# Varying an antibody Fv against a Pseudomonas Trm112 family protein

A lysine marked this site on the target, a Trm112 family protein from Pseudomonas. It lay on a strand, in a patch shared with glutamates, arginines and loop leucines.

Target sequence: MKCLICEHEAKALESGGPGLALRCRECGSYQVDERLLARLRLSGEILDEQQARTRLHFRRAGHQGLPLLDAADADLLQPRPLIHDWIRDISSC

Starting antibody Fv: VH: EVQLVESGGGLVQPGRSLRLSCTASGFDFSSSRMDWVRQAPGKGLEWVAEILSKSVNYHTEYAESVKGRFTISRDDSKSIVYLQMNSLRTEDTALYYCTRDPWNIKNGEEVFDNPVWGKGTTVTVSS VL: DIQMTQSPSSVSASVGDRVTITCRASQSVDVYLNWYQQKPGKAPKLLIYKASTLQSGVPSRFSGSGSGTDFTLTISSLQPEDFASYFCQQDGTSSKTFGGGTKVEME

Backbone model:
Amino acid sequence: MKCLICEHEAKALESGGPGLALRCRECGSYQVDERLLARLRLSGEILDEQQARTRLHFRRAGHQGLPLLDAADADLLQPRPLIHDWIRDISSC
Amino acid sequence: EVQLVESGGGLVQPGRSLRLSCTASGFDFSSSRMDWVRQAPGKGLEWVAEILSKSVNYHTEYAESVKGRFTISRDDSKSIVYLQMNSLRTEDTALYYCTRDPWNIKNGEEVFDNPVWGKGTTVTVSS
Amino acid sequence: DIQMTQSPSSVSASVGDRVTITCRASQSVDVYLNWYQQKPGKAPKLLIYKASTLQSGVPSRFSGSGSGTDFTLTISSLQPEDFASYFCQQDGTSSKTFGGGTKVEME
Repeated sequence: MKCLICEHEAKALESGGPGLALRCRECGSYQVDERLLARLRLSGEILDEQQARTRLHFRRAGHQGLPLLDAADADLLQPRPLIHDWIRDISSC
Repeated sequence: EVQLVESGGGLVQPGRSLRLSCTASGFDFSSSRMDWVRQAPGKGLEWVAEILSKSVNYHTEYAESVKGRFTISRDDSKSIVYLQMNSLRTEDTALYYCTRDPWNIKNGEEVFDNPVWGKGTTVTVSS
Repeated sequence: DIQMTQSPSSVSASVGDRVTITCRASQSVDVYLNWYQQKPGKAPKLLIYKASTLQSGVPSRFSGSGSGTDFTLTISSLQPEDFASYFCQQDGTSSKTFGGGTKVEME
């Protein structure tokens, strides 16, 4: 399964509910609630990788289980880069 | 009592198919991640496949050695896990264990339940 | 699939000996490494999970350590019932690779 943050391979975990729990080598273990998950799947938006990792890191320091990303974390959402953004990156010869 | 009982093993020729079943009892099967693990005679353990619960859309994973040939599935109404084994090879000869994965998330925390293993069912692939 | 290299493949030891078994992962698996004991004709029994956490009912002579790629199981003073095969298993990625196993035999 792909990590919802960095899109590298991640291990799906049993969460006992409609959200998603993942173990990612790069982003660590985390949960995403049903609402945020549904928005990611429907809108095609992505999570800002650096900001999401930082937020999860600080939430782990607060401890008490796997850190959760929920609807209050919608400020992490950004549009998926378009193909012309990719073309801009390769044109710097 | 928590129990896993495998069945469907036997002697089969290379290239043929076989379906294994694992009947679960004594725990919440529908919320559990289930695996197949095999052990060739006199050899080590080899993880084969896993299937997650309905809440994760029955997500599956396979070892590279069986990918494309084996299919794991489940029937939550009967508490059964299946392993459909196609295009069998002599190197698939093993004792096949059904297991319950111990990792779960409960109340937002990682919880480690005691893993459960069956006694296994023997598959022999020989011409 | 992650490769798990377990060593030694076998060890001859006497009751009271310290036995050390190692596993190396081809990629980091963080702390998600389990140790199993298996006796002939029996299903594997979990000893240690999350690299160092002792499973309930397992004697304290068993201990685990490590993180990332390098892991160790130690039996501080071997008992007669500890002659068995031991396997590490990584659970940090989507695969659940086992090590090749270590057979602990009476000298």

Residues were numbered sequentially along each chain. All structures were computed, and each outcome reflected how a prediction model rated the variant's interface, not a measurement.

At the start, target K11 formed a salt bridge with light D91 and lay near heavy R33. All three heavy CDRs met target E14, while heavy E110 and light Y32 engaged target R23.

## Trial 1: heavy I105V

Heavy I105V increased predicted affinity and was kept. In CDR-H3, valine retained isoleucine's packing against target L13, S15 and L66 and its backbone hydrogen bond to E14, but no longer packed on E14. Heavy D101 gained a salt bridge to target K11 and heavy W103 reached target R23, suggesting that the smaller side chain let the loop settle differently.

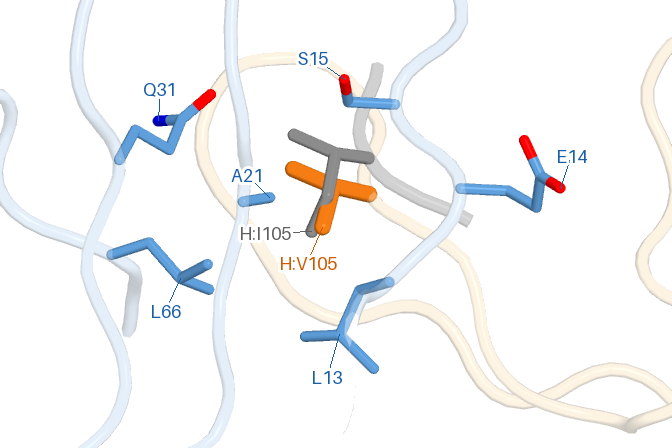
Heavy I105V, with the old side chain gray, the new one orange, and target residues including L13, E14, S15 and L66 blue. The close-ups each come from a single predicted structure, whose polar contacts are dashed; some don't hold up in repeat predictions, and the text doesn't count them.

## Trial 2: heavy E110Q and light S94E

Heavy E110Q with light S94E was strongly disfavored by the calculation. In CDR-H3, E110 had paired with target R23, hydrogen-bonded to S29 and packed against L13 and L66, whereas S94 in CDR-L3 had only grazed the target. The variant could not be placed reliably, so lost charge pairing was only a plausible cause.

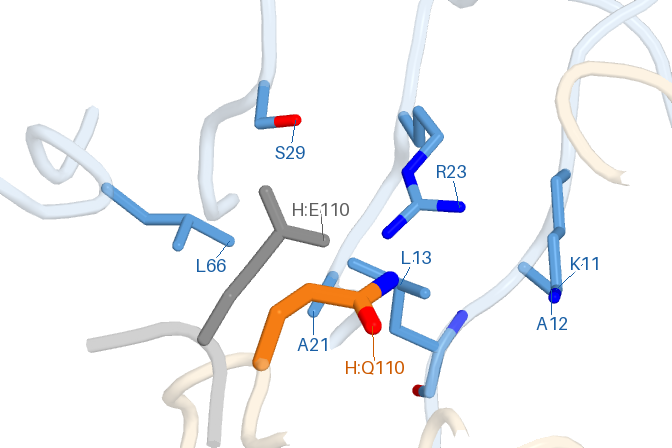
Heavy E110Q laid onto the earlier pose, near target L13, R23, S29 and L66.

## Trial 3: heavy S32R and light S95Y

The modelled interface improved with heavy S32R and light S95Y, and both entered the working design. In CDR-L3, tyrosine replaced serine's hydrogen bond to target E9 with packing. Heavy position 32, in CDR-H1, hardly reached target E14 either way. The ring's broader surface may have helped, but neither substitution was tested alone.

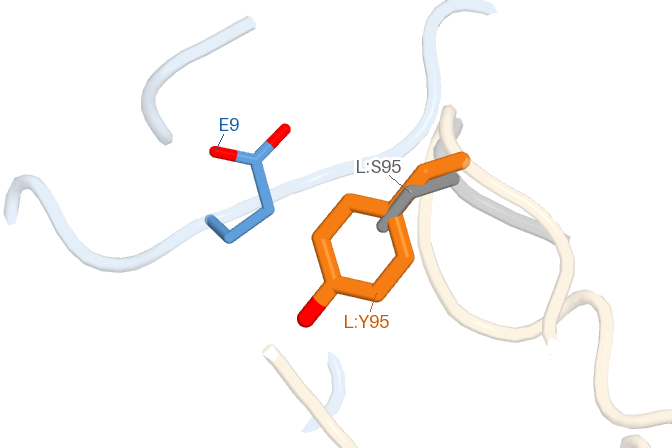
Light S95Y beside target E9.

## Trial 4: heavy R33T and light S94I

Predicted affinity decreased sharply with heavy R33T and light S94I. In CDR-H1, R33 had rested against target E14 and the like-charged K11, while light S94 had hydrogen-bonded to the backbone of target A10. No trustworthy pose emerged to show which change mattered.

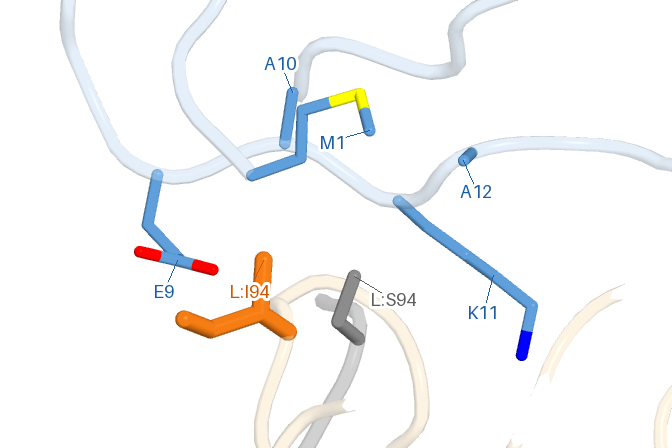
Light S94I superimposed on the earlier pose, with target E9, A10 and K11.

## Trial 5: heavy S53V/W103Q

Heavy S53V/W103Q had a large negative predicted effect. Valine, which lacks a hydroxyl, lost both hydrogen bonds that the CDR-H2 serine had made to target E14. In CDR-H3, glutamine failed to reproduce tryptophan's packing against target K11 and R23, and heavy D101 lost its salt bridge.

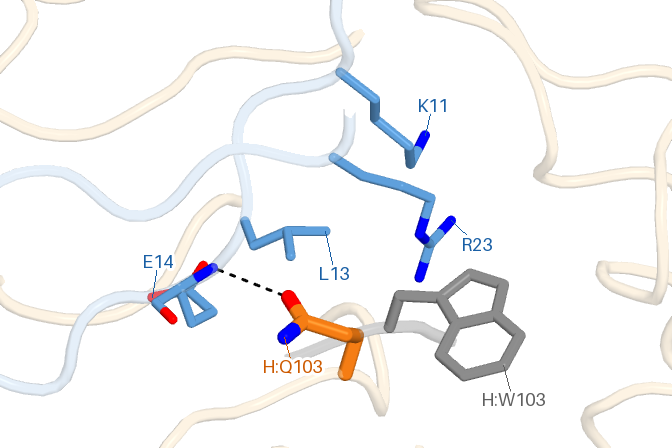
Heavy W103Q among target K11, L13, E14 and R23.

## Trial 6: light G92L

Light G92L left predicted affinity essentially unchanged and was not kept. Leucine gave CDR-L3 packing against target R23 and R25, which glycine had scarcely reached. Neighboring light T93 lost its packing on target E9 and R25, perhaps cancelling the gain.

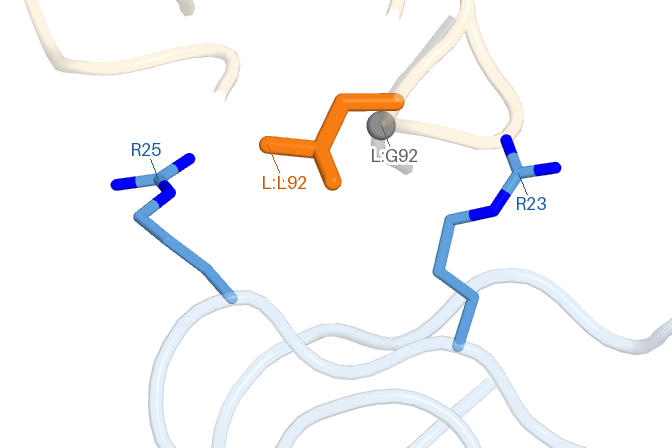
Light G92L with target R23 and R25.

## Trial 7: heavy S55R and light S94N

The calculation disfavored heavy S55R with light S94N. From a previously peripheral CDR-H2 position, arginine hydrogen-bonded to the target backbone at S15 and G17. Asparagine bonded to the backbone of target A12 instead of A10. However, light I2, S28 and T93 all lost contacts with target R25, which may have outweighed the new bonds.

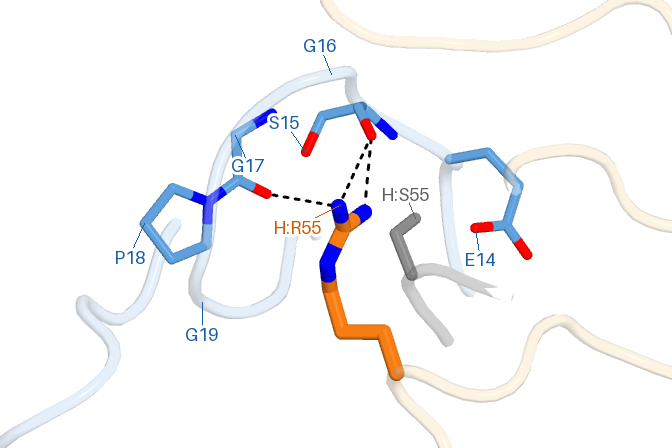
Heavy S55R alongside target S15, G16 and G17.

## Trial 8: light Y32W/D91N

With light Y32W/D91N, the modelled interface deteriorated markedly. Tryptophan in CDR-L1 lay against target R23, as tyrosine had. Asparagine in CDR-L3 kept a backbone hydrogen bond to that arginine and bonded to target K11, but could not preserve aspartate's salt bridge to R23. Lost charge was a likely contributor, though the larger ring could not be excluded.

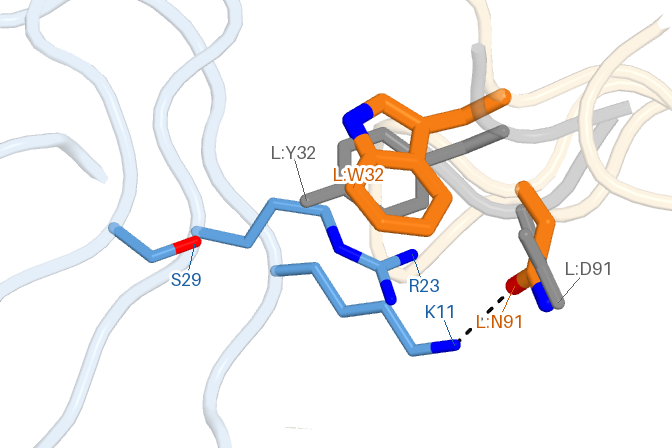
Light Y32W/D91N near target K11, R23 and S29.

## Trial 9: heavy R32A/E110M

Heavy R32A/E110M was expected to reduce affinity greatly. Heavy R32 had been marginal to the interface, whereas E110 had held target R23 and S29 through polar interactions that methionine is ill suited to make. The variant's position on the target was uncertain.

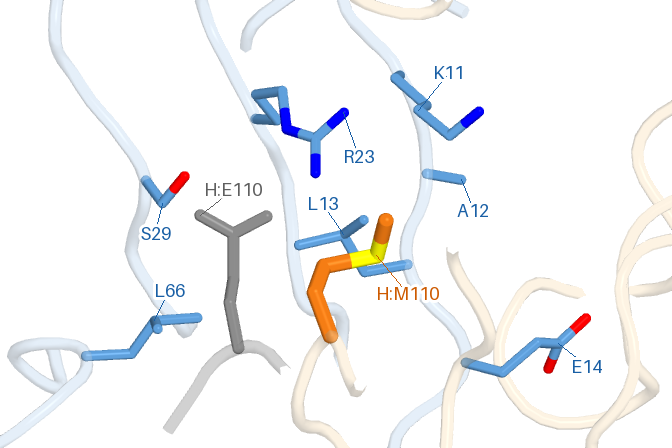
Heavy E110M overlaid on the earlier pose, beside target L13, R23 and S29.

## Trial 10: heavy V105S/E110L

The predicted effect of heavy V105S/E110L was strongly negative. Serine offered less nonpolar surface where valine had met target L13 and S15, and leucine removed the charge facing target R23. Both looked like chemical mismatches, although there was no dependable pose to check.

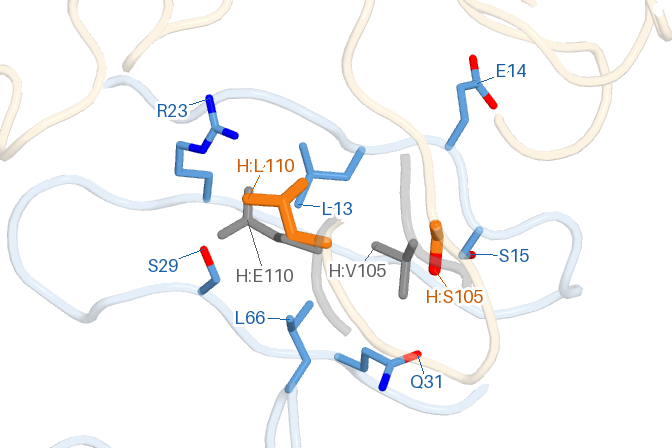
Heavy V105S/E110L placed on the earlier pose, with target L13, S15, R23 and S29.

## Trial 11: heavy W103V and light G92D

Heavy W103V with light G92D decreased predicted affinity. Aspartate added a salt bridge to target R25, but the short valine lost tryptophan's packing on target K11 and R23. Heavy E110 also let go of target S29 and L66. The new charge pair apparently did not cover these losses.

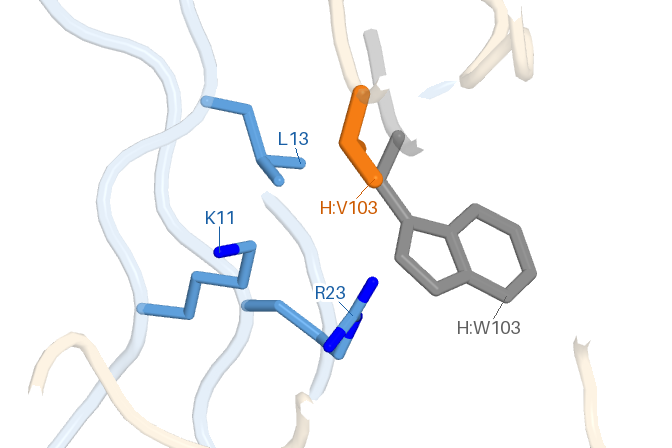
Heavy W103V near target K11, L13 and R23.

## Trial 12: heavy R32N/D101N

The calculation heavily disfavored heavy R32N/D101N. Position 32 remained on the fringe, while position 101 in CDR-H3 went from a salt bridge with target K11 to no stable contact. Since asparagine nearly matches aspartate in shape, the missing charge was the likeliest explanation.

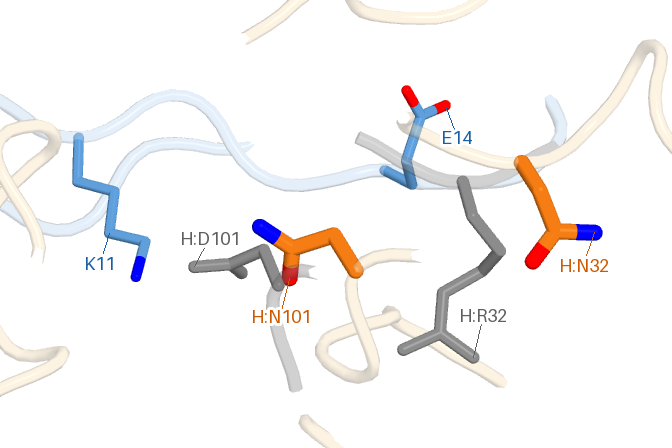
Heavy R32N/D101N with target K11 and E14.

## Trial 13: light G92D/S94G

Light G92D/S94G had a roughly neutral predicted effect, and the working design stood. This time aspartate only brushed target R25, and glycine gave up serine's bond to the target A10 backbone. Heavy V56 gained packing on target L20, but the contacts did not clearly explain why the losses were tolerated.

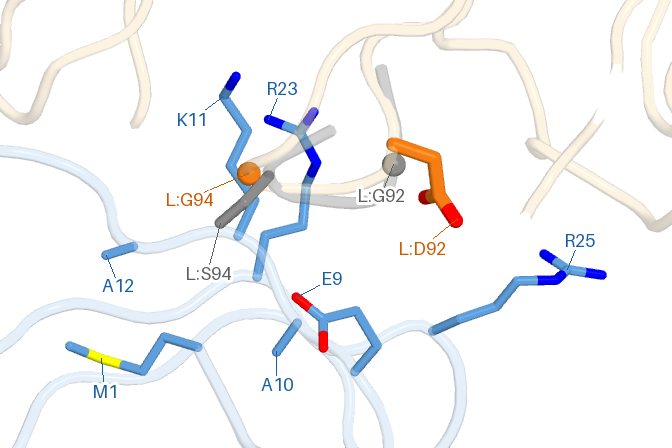
Light G92D/S94G beside target E9, A10, K11, R23 and R25.

## Trial 14: light S94M

Light S94M was expected to reduce affinity. Methionine exchanged the hydrogen bond to target A10 for packing against E9. Heavy D101 lost its salt bridge to target K11 and heavy W103 its packing on R23, suggesting a disturbance that reached across both antibody chains.

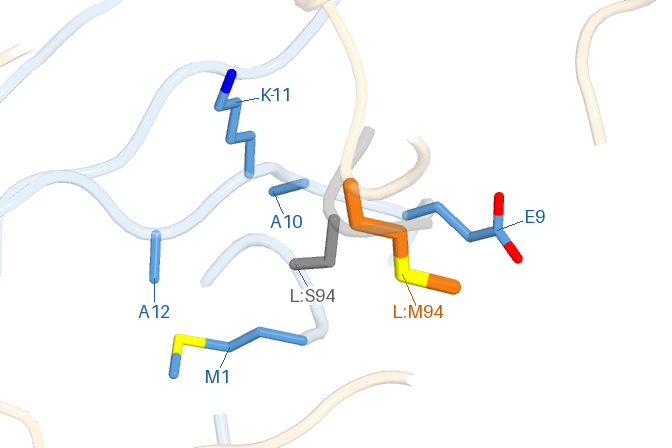
Light S94M near target E9, A10 and K11.

## Trial 15: heavy W103Y

Predicted affinity decreased steeply with heavy W103Y. Tyrosine lay against target L13 instead of K11 and R23, and heavy E110 lost its hydrogen bond to target S29. Aromatic character alone seemed insufficient: the broad indole probably suited those two long, positive side chains better.

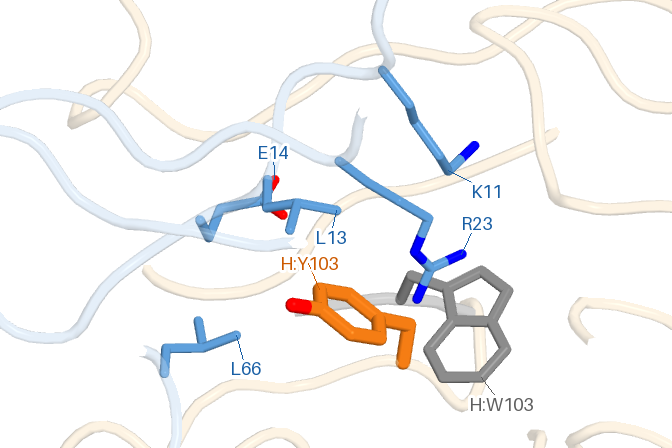
Heavy W103Y among target K11, L13 and R23.

## Trial 16: light S94A

The modelled interface deteriorated with light S94A. Removing the hydroxyl removed the bond to the target A10 backbone, and light I2 and S28 lost contacts with target R25. The hydroxyl appeared useful but not indispensable, since glycine had been tolerated alongside light G92D.

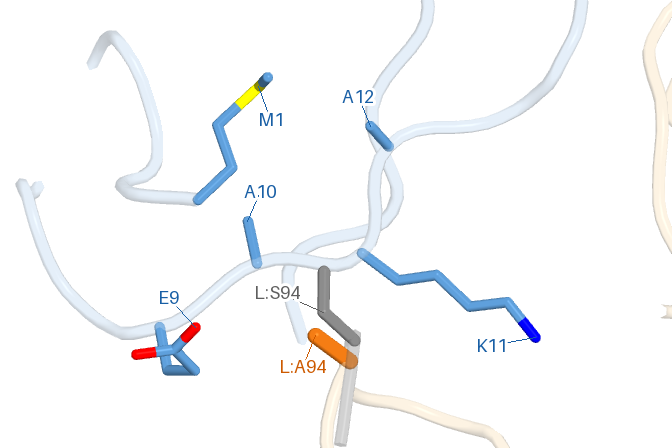
Light S94A with target E9, A10 and K11.

## Trial 17: heavy R33A/L52N

Heavy R33A/L52N was favored by the calculation and joined the working design. Alanine still packed against target E14 but removed a positive charge beside K11, which gained a salt bridge with heavy E50. In CDR-H2, asparagine hydrogen-bonded to target E14, which leucine had only skimmed. Reduced repulsion, the new bonds or both could have accounted for the gain.

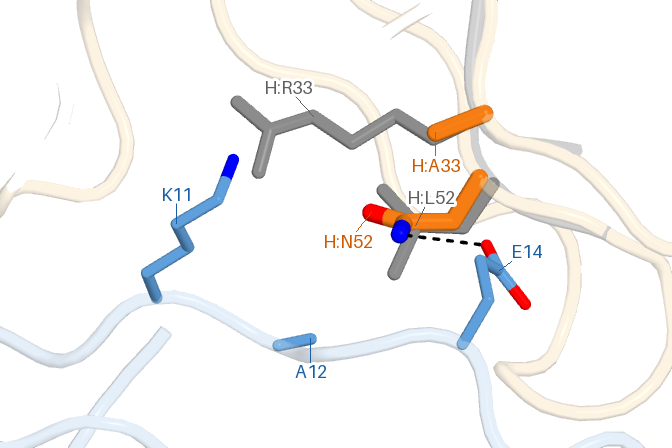
Heavy R33A/L52N beside target K11, A12 and E14.

## Trial 18: heavy A33S/E109R

Heavy A33S/E109R made little difference to predicted affinity and was not carried forward. Serine gained a hydrogen bond to target E14 as heavy N52 lost its own. In CDR-H3, arginine bonded to and packed against target Q64, replacing glutamate's contact with G65. Both looked like even exchanges.

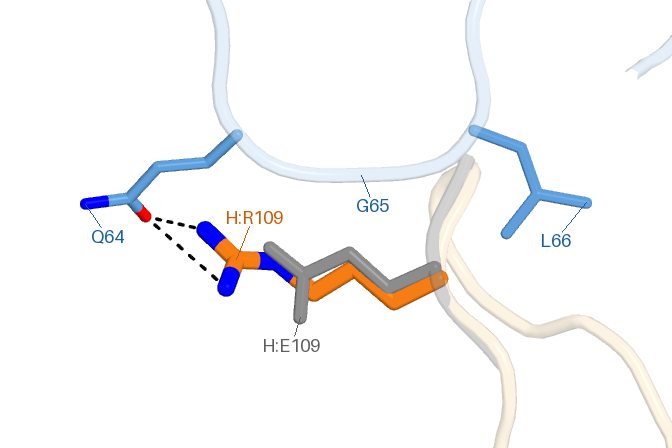
Heavy E109R near target Q64, G65 and L66.

## The design with heavy S32R/R33A/L52N/I105V and light S95Y

The best design came from trial 17. Its interface was confidently modelled, and its predicted affinity was far above that of the start.

Final sequence: VH: EVQLVESGGGLVQPGRSLRLSCTASGFDFSSRAMDWVRQAPGKGLEWVAEINSKSVNYHTEYAESVKGRFTISRDDSKSIVYLQMNSLRTEDTALYYCTRDPWNVKNGEEVFDNPVWGKGTTVTVSS VL: DIQMTQSPSSVSASVGDRVTITCRASQSVDVYLNWYQQKPGKAPKLLIYKASTLQSGVPSRFSGSGSGTDFTLTISSLQPEDFASYFCQQDGTSYKTFGGGTKVEME

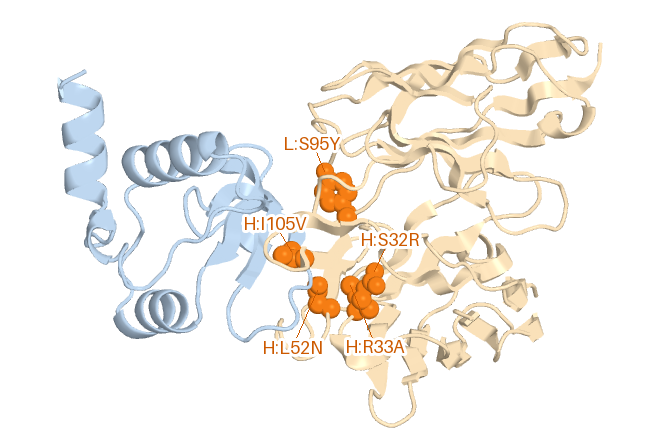
The whole final complex, with the target pale blue, the binder pale orange and side chains differing from the start as orange spheres.

## What this target wanted from a binder

The predictions favored acidic partners for the target's basic residues: heavy E50 and D101 for K11, and heavy E110 for R23, with the indole of heavy W103 against both. Every variant that neutralized heavy D101, heavy E110 or light D91 fared much worse, although each carried a second substitution. Replacing heavy W103 was always disfavored, even with tyrosine alone.

Around target E14, the preferred design had hydrogen-bonding side chains at heavy 52 and 53, a small uncharged residue at heavy 33, and valine rather than isoleucine at heavy 105. Near target E9, it had serine at light 94 and tyrosine at light 95, the latter tested only with heavy S32R. Light 92 and heavy 109 appeared more permissive.

Overall, the calculations argued against larger residues at light 94, against giving up the central salt bridges and, more tentatively, against an arginine crowding target K11.